Designing a minibinder against a YceI family protein

The surface covered by this binder is mostly β-strand, with hydrophobic side chains set among lysines, threonines and asparagines. It belongs to a YceI family protein from Flavobacteriaceae. All structures and binding effects described here were computed, not observed.

Target sequence: MKKTTLFLISFLAINIGIAQEKLTTRTGKVIFQSETAIETFSAENNQAASILLVDKKVIAFNVLLKSFKFEKALMEDHFNEKYVNSDKYPAAKFKGSFTNEINFKTPNTYKGVIIRGNMNFHGVTKPLTVIADIKINDDNSISFLSTFKLNLEEYNIEIPSLVKDKISPDVAVSIETNYKRS

Starting binder, 72 residues: QVSEEFIEFIQTPEFIEALKTGNFTPEQQQRLWHYGFELSDDDDDDDDDDFFSNAYQKALEVAKEILELQAQ

This is the structural model for those sequences.
């Protein structure tokens, strides 16, 4: 009788270990900012889609460029029409992975997690390595935060010399996502 | 496995029109990718091109099956 009970418990544990945990959100927050001595150019997107494969340690983002909101409508039009050409290249996409040993079952904060992957932006795919903080919250949700820089000219986005004193090709990006868990 | 959000999304006139024409907006494509990933049970391949397209195609496949069943 005891051996039969141990067999059933072991069998259940094996089946549980086969299932992959996949976490998603469609409300990720992306902020980008280009700052010069004269002007700050910034936008916020609250509709970033993201996937976290907990077991494979893979994270991916799909960010619609037309979902970026600017304070000035003229700047928003220029962003979409003149710089990123969002009609032709509607999304920035990133897929990356990390190797850190993270206990996703226990509340904790893991700082300095290195995410290595590829960014597709403006029709250009380039390797991108970023540093992120991953937090397992008390309510079992997972928070992801990364702040990094992109150079727009590396993605074939030209900043005309006439406006380079107002628009920096070096942009600061922050991405923040929260993944609810059952 | 199929969420109420997905069912509501595929029943919209906009989605049904897009399905008939094959012309999906970027917003519809992003949502198909998101839902397709939630619908997939298999491990992802390492190929970046397959990662995004496989989820998209899975959601589209499931949407067609649901809409065909509802038409019966």
């Amino acid at each position: 009788m005891k051996k039969t009970t141990l067999f059933l418990i072991s069998f259940l544990a094996i089946n549980i270990g086969i299932a992959q945990e996949k976490l998603t959100t469609r409300t990720g927050k992306v902020i980008f900012q280009s700052e010069t001595a004269i002007e700050t150019f910034s936008a916020e997107n609250n509709q970033a889609a993201s996937i976290l494969l907990v077991d494979k340690k893979v994270i991916a983002f799909n960010v619609l460029l037309k979902s970026f909101k600017f304070e000035k409508a003229l700047m928003e039009d220029h962003f979409n029409e003149k710089y990123v050409n969002s009609d032709k290249y509607p999304a920035a996409k990133f897929k990356g992975s990390f190797t850190n040993e993270i206990n996703f079952k226990t509340p904790n904060t893991y700082k300095g997690v290195i995410i290595r992957g590829n960014m597709n932006f403006h029709g250009v795919t380039k390797p991108l390595t970023v540093i992120a903080d991953i937090k397992i919250n008390d309510d079992n949700s997972i928070s992801f935060l990364s702040t990094f820089k992109l150079n727009l000219e590396e993605y074939n986005i030209e900043i005309p010399s006439l406006v380079k004193d107002k628009i920096s090709p070096d942009v600061a990006v922050s991405i923040e996502t929260n993944y609810k868990r059952s | 496995q199929v969420s109420e959000e997905f069912i509501e999304f595929i029943q919209t006139p906009e989605f049904i029109e897009a399905l008939k024409t094959g012309n999906f907006t970027p917003e519809q494509q992003q949502r198909l990718w998101h839902y397709g990933f939630e619908l997939s049970d298999d491990d992802d391949d390492d190929d970046d091109d397959d990662f995004f397209s496989n989820a998209y195609q899975k959601a589209l496949e499931v949407a067609k099956e649901i809409l065909e069943l509802q038409a019966q």

The binder met this surface mainly through its third and fourth helices and the aspartate-rich loop between them. A script chose the changes, all in the binder, and each variant was built on and compared with the best so far, the working design.

1. The first variant had valine in place of Gln30, tyrosine in place of Phe37 and leucine in place of Asp44. In helix 3, Gln30 had hydrogen-bonded to the target's Asn62 backbone and Phe37 had rested on its Ile51 and Leu53; Asp44 only grazed the target. All told, predicted binding was about the same, and the starting design stayed. Val30 lost the hydrogen bond but still lay against the target's Asn62 and Leu64, and Tyr37 kept the ring's contacts, which perhaps sufficed.

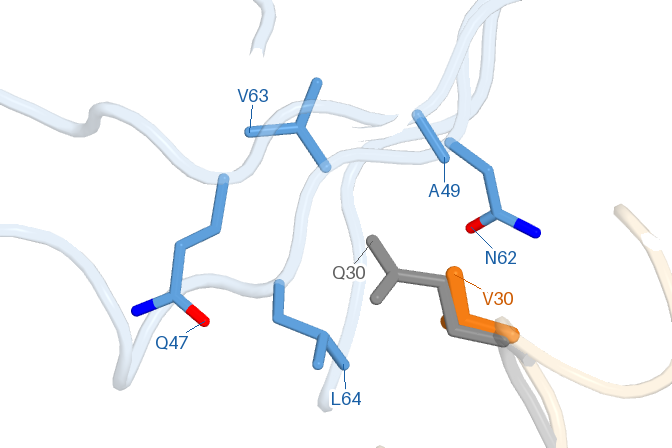
Valine in place of Gln30 near target Asn62 and Leu64, with the old side chain gray, the new one orange and target residues blue. Throughout, dashed lines are the polar contacts of just the one model drawn; a bond that most other predictions lack is treated as absent in the text.

2. Next came lysine in place of Phe37, asparagine in place of Asp43 and glutamate in place of Phe52. Phe37 had covered the target's Ile51, Asp43 had hydrogen-bonded to its Gln20, and Phe52, in helix 4, had lain along its Lys93 and Lys95. The modelled complex was greatly destabilized, with no reliable placement of the binder. Putting charges where two rings had packed was the likeliest cause.

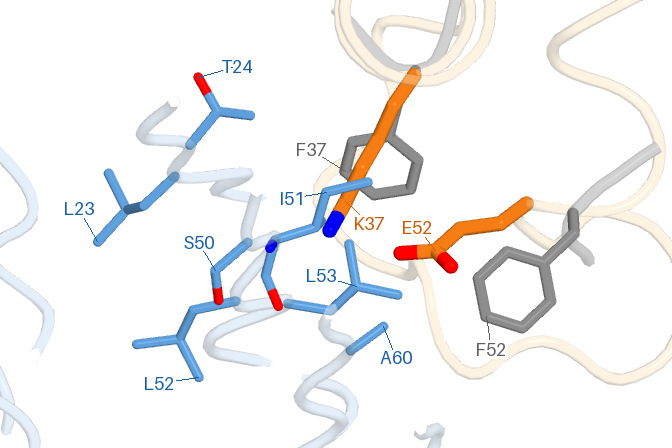
Glutamate for Phe52 and lysine for Phe37, laid onto the earlier pose, with target Ile51, Leu53 and Ala60.

3. Tyrosine in place of Phe52, the ring beside the target's Lys93, was paired with glutamate in place of Leu69, which had no steady target contact. Binding would probably be improved, and this became the working design. Tyr52 stayed against Lys93 and hydrogen-bonded to the target's backbone at Phe61 and Phe94. Its hydroxyl plausibly explained the gain, since Glu69 made no lasting contact here.

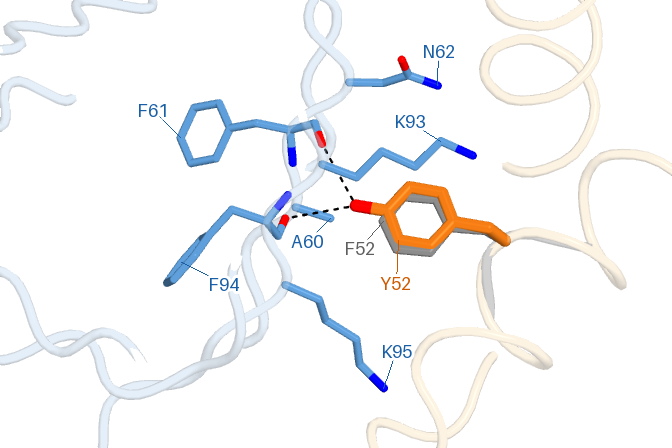
Tyrosine in place of Phe52, with target Phe61, Lys93 and Phe94.

4. This variant put phenylalanine in place of His34, proline in place of Phe37 and phenylalanine in place of Tyr52. His34 had touched the target's Thr24 and Arg26, Phe37 its Ile51 and Lys22, and Tyr52 its backbone. The computed call was no real difference, so nothing was kept. Phe34 added the target's Thr25 and Pro37 preserved its predecessor's contacts, but the hydrogen bonds from binder positions 52 and 38 went, as did Glu5's salt bridge. Gains and losses may have cancelled.

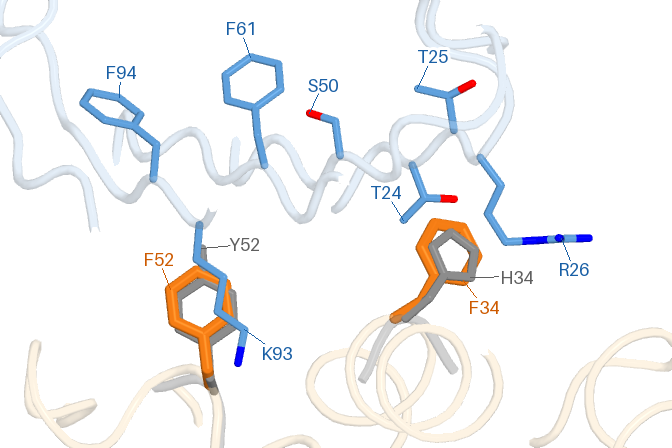
Phenylalanine in place of both His34 and Tyr52, with target Thr24, Thr25, Arg26, Phe61 and Phe94.

5. Asparagine went in place of Glu38, serine in place of Asp41 and glutamine in place of Phe51. Glu38 had hydrogen-bonded to the target's Thr24, Asp41 had brushed its Lys22, and Phe51 had packed against its Ala60 and Lys95. Predicted affinity was much lower, and the binder found no dependable position. Trading the ring for a polar amide was one suspect, and shortening residue 38 another.

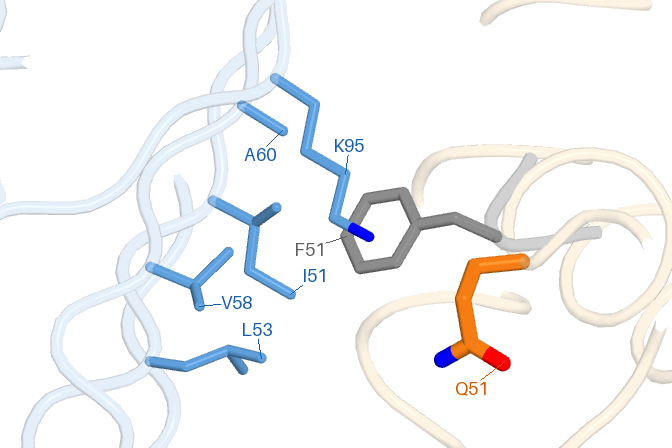
Glutamine in place of Phe51, laid onto the earlier pose, with target Ala60 and Lys95.

6. Tyrosine in place of Asp42, a loop residue salt-bridged to the target's Lys56, came with methionine in place of Phe51, the ring on its Ala60 and Lys95. In a word, the prediction was worse. Tyr42 lay against the target's Leu53 and Lys56 and hydrogen-bonded to its Lys95, while Met51 no longer reached Ala60. The new contacts apparently did not repay the lost salt bridge and ring.

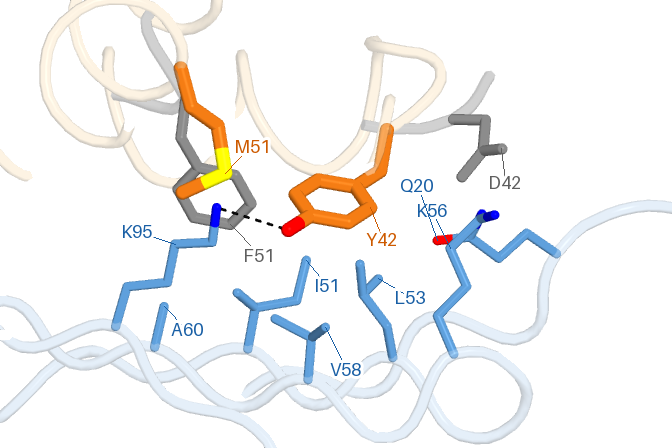
Tyrosine for Asp42 and methionine for Phe51, with target Leu53, Lys56, Ala60 and Lys95.

7. The changes here were methionine in place of Tyr35, glutamate in place of Asp45 and proline in place of Asp47. Tyr35 had only skimmed the target's Arg26, and the aspartates its Lys95. Overall, the variant was predicted to bind more weakly, and no trustworthy arrangement emerged. Such marginal contacts did not explain the loss.

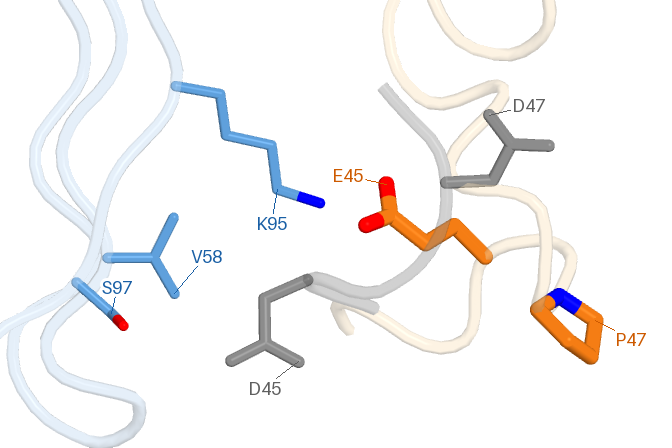
Glutamate for Asp45 and proline for Asp47, laid onto the earlier pose, with target Val58, Lys95 and Ser97.

8. Alanine was tried in place of Pro26, serine in place of Asp48 and proline in place of Phe51. Pro26 had met the target's Pro90, Asp48 had bonded to its Lys95 and Asn118, and Phe51 had covered its Ala60. The changes destabilized the modelled complex. Ala26 kept its contact, but Ser48 drifted free and Pro51 touched only Lys95 on the target. Proline may also have disturbed the start of helix 4.

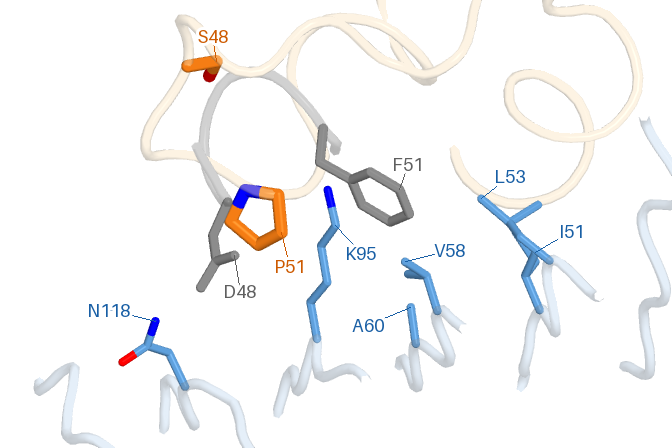
Proline for Phe51 and serine for Asp48, with target Ala60, Lys95 and Asn118.

9. Leucine in place of Asp41, loosely near the target's Lys22, accompanied tyrosine in place of Asp48, the partner of its Lys95 and Asn118. Binding would probably be compromised. Leu41 found no steady partner, whereas Tyr48 spread across the target's Lys93 to Lys95, Asn118 and Asn120 and hydrogen-bonded to the Lys93 backbone. More contact did not help, perhaps because two acids had been removed from beside target lysines.

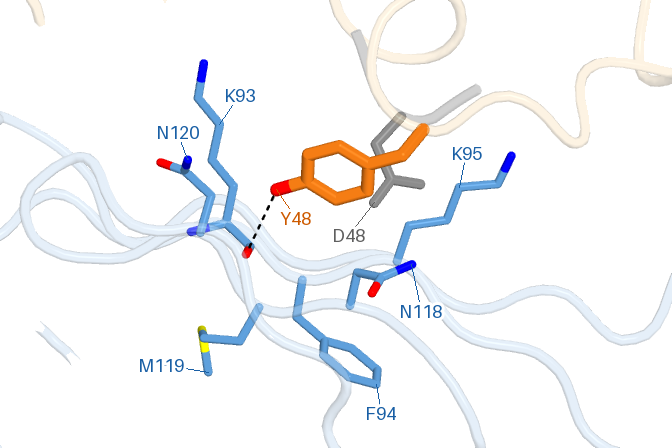
Tyrosine in place of Asp48, with target Lys93, Lys95, Asn118 and Asn120.

10. Tyrosine went in place of both Trp33 and Phe37, and valine in place of Asp46. Trp33 had spanned the target's Ala49, Ile51, Ala60 and Asn62, Phe37 had shared Ile51, and Asp46 had grazed its Lys95. The computed verdict was far worse, with no convincing docked position. Tyr37 had been tolerated in variant 1, so suspicion fell mainly on losing the broad indole over this hydrophobic patch.

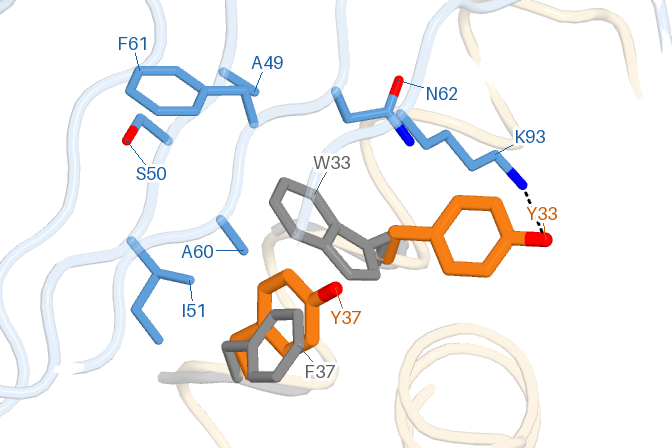
Tyrosine in place of Trp33 and Phe37, with target Ala49, Ile51, Ala60 and Asn62.

11. This variant carried lysine in place of Glu5, which in helix 1 had paired with the target's Arg26, and glutamate in place of Gln30, which had hydrogen-bonded to the target's backbone at Gln47 and Asn62. Expected affinity fell sharply, and the binder could not be placed with confidence. Lys5 may have repelled Arg26. Glu30 may also have buried a charge where neutral valine had been accepted.

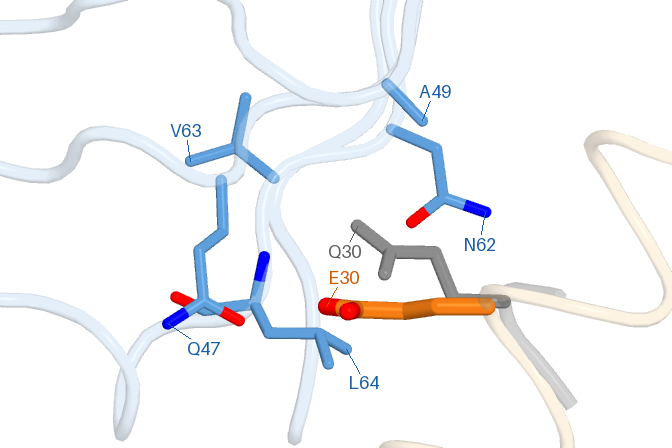
Glutamate in place of Gln30, laid onto the earlier pose, with target Gln47, Asn62 and Leu64.

12. Phenylalanine in place of His34 returned, with glutamine in place of Glu38 and threonine in place of Asp48. His34 and Glu38 had both contacted the target's Thr24, and Asp48 its Lys95 and Asn118. The prediction, in a word, was better, and all three changes entered the working design. Phe34 covered the target's Thr24, Thr25 and Arg26, Gln38 leaned on Thr24 without the hydrogen bond, and Thr48 made only glancing contact. The ring's wider packing may have helped, and the salt bridge at 48 was evidently dispensable.

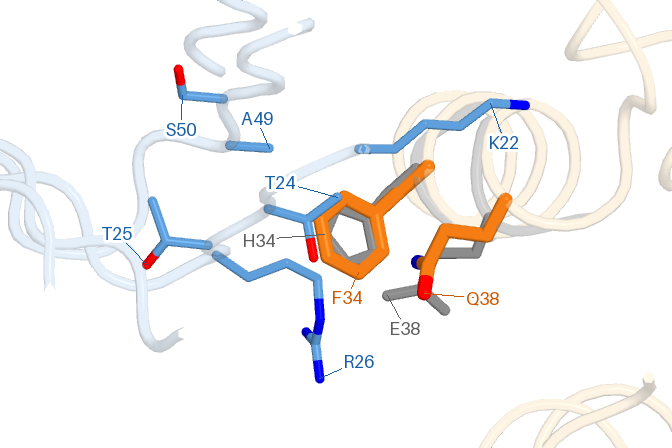
Phenylalanine for His34 and glutamine for Glu38, with target Thr24, Thr25 and Arg26.

13. Aspartate went in place of Leu19, leucine in place of Arg31 and tryptophan in place of Phe51. Leu19, in helix 2, had no steady target contact, Arg31 had sat near the target's like-charged Arg26, and Phe51 had lain on its Ala60 and Lys95. Predicted binding was essentially no different, and the working design stood. Leu31 packed against Arg26 and Trp51 added the target's Lys93 and Phe94. However, the binder's Glu5 lost its salt bridge and Phe37 its hold on the target's Lys22, possibly offsetting those gains.

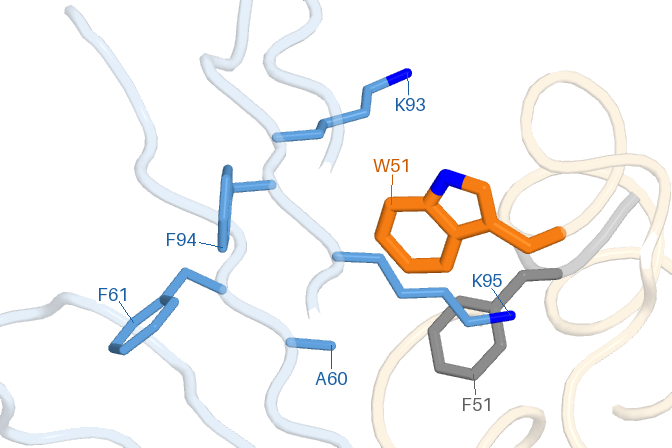
Tryptophan in place of Phe51, with target Ala60, Lys93, Phe94 and Lys95.

14. Tyrosine in place of Glu27, which had touched the target's Leu64, was combined with valine in place of Phe34, which had covered its Thr24 to Arg26. The modelled complex was about as stable as before, and neither change was kept. Tyr27 still met Leu64, and Val34 gave up only the target's Thr25. Extra contacts from the binder's Gln30 and Trp33 may have compensated.

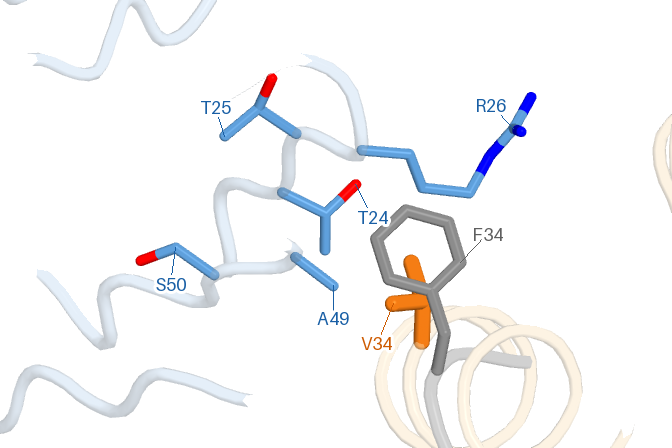
Valine in place of Phe34, with target Thr24, Thr25 and Arg26.

15. Leucine was put in place of Ser3, valine in place of Phe37 and glutamate in place of Asp50. Only Phe37 had steadily touched the target, at Lys22, Ile51 and Leu53. Binding would probably be strengthened, and the variant became the working design. Val37 kept Ile51 and the backbone hydrogen bond to Lys22, while the binder's Trp33 regained the target's Ala60 and Glu5 lost its salt bridge. The smaller residue may have let helix 3 settle, though the contacts did not clearly explain the gain.

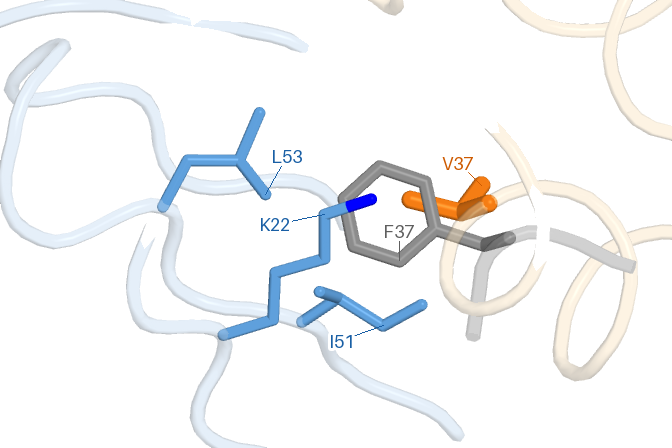
Valine in place of Phe37, with target Lys22, Ile51 and Leu53.

16. Leucine in place of Asp43, by then only brushing the target's Leu53 and Lys56, joined tryptophan in place of Phe51, still on its Ala60 and Lys95. The computed call was better, and both were kept. Trp51 held the same partners and Leu43 had no steady one. Elsewhere, the binder's Gln38 and Asp41 engaged the target's Lys22, and Thr48 hydrogen-bonded to its Asn118. Since Trp51 had appeared in variant 13 without net benefit, the gain may have reflected a resettled loop.

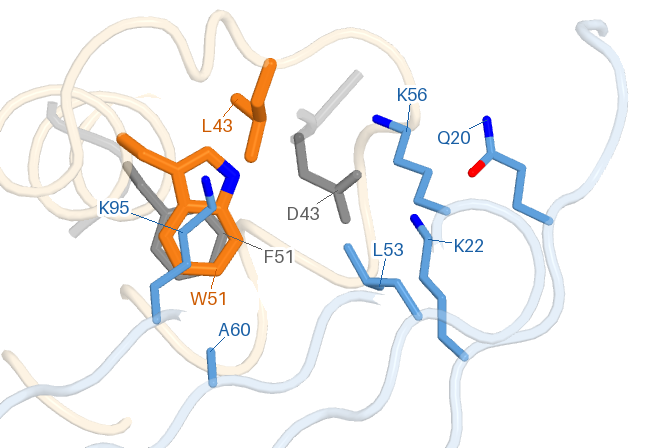
Tryptophan for Phe51 and leucine for Asp43, with target Leu53, Lys56, Ala60 and Lys95.

Variant 16 was the best overall, combining the changes from variants 3, 12, 15 and 16. It was predicted to bind far better than the start, with a confidently modelled interface in which the binder's Leu3 and Glu69 also reached the target's Leu8 and Phe7.

Final binder: QVLEEFIEFIQTPEFIEALKTGNFTPEQQQRLWFYGVQLSDDLDDDDTDEWYSNAYQKALEVAKEILEEQAQ

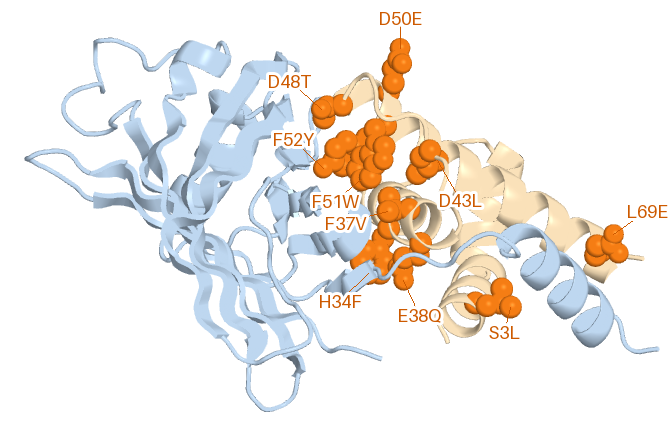
The final complex, with the target pale blue, the binder pale orange and side chains that differ from the start as orange spheres.

The predictions favored a hydrophobic core on the target's Ile51 and Ala60, supplied by tryptophan at binder position 33, an aromatic ring at 51 and a nonpolar residue at 37, where valine sufficed. They favored tyrosine at 52 for bonding to the target's backbone, a neutral residue at 30, and phenylalanine at 34 with glutamine at 38 over the target's Thr24. Threonine suited 48, and the best design retained loop acids near the target's lysines. Things to avoid were charge at 30, 37 or 52, lysine at 5, a smaller ring at 33, a non-aromatic residue at 51 and bulk at 48, though each was tested only alongside other changes.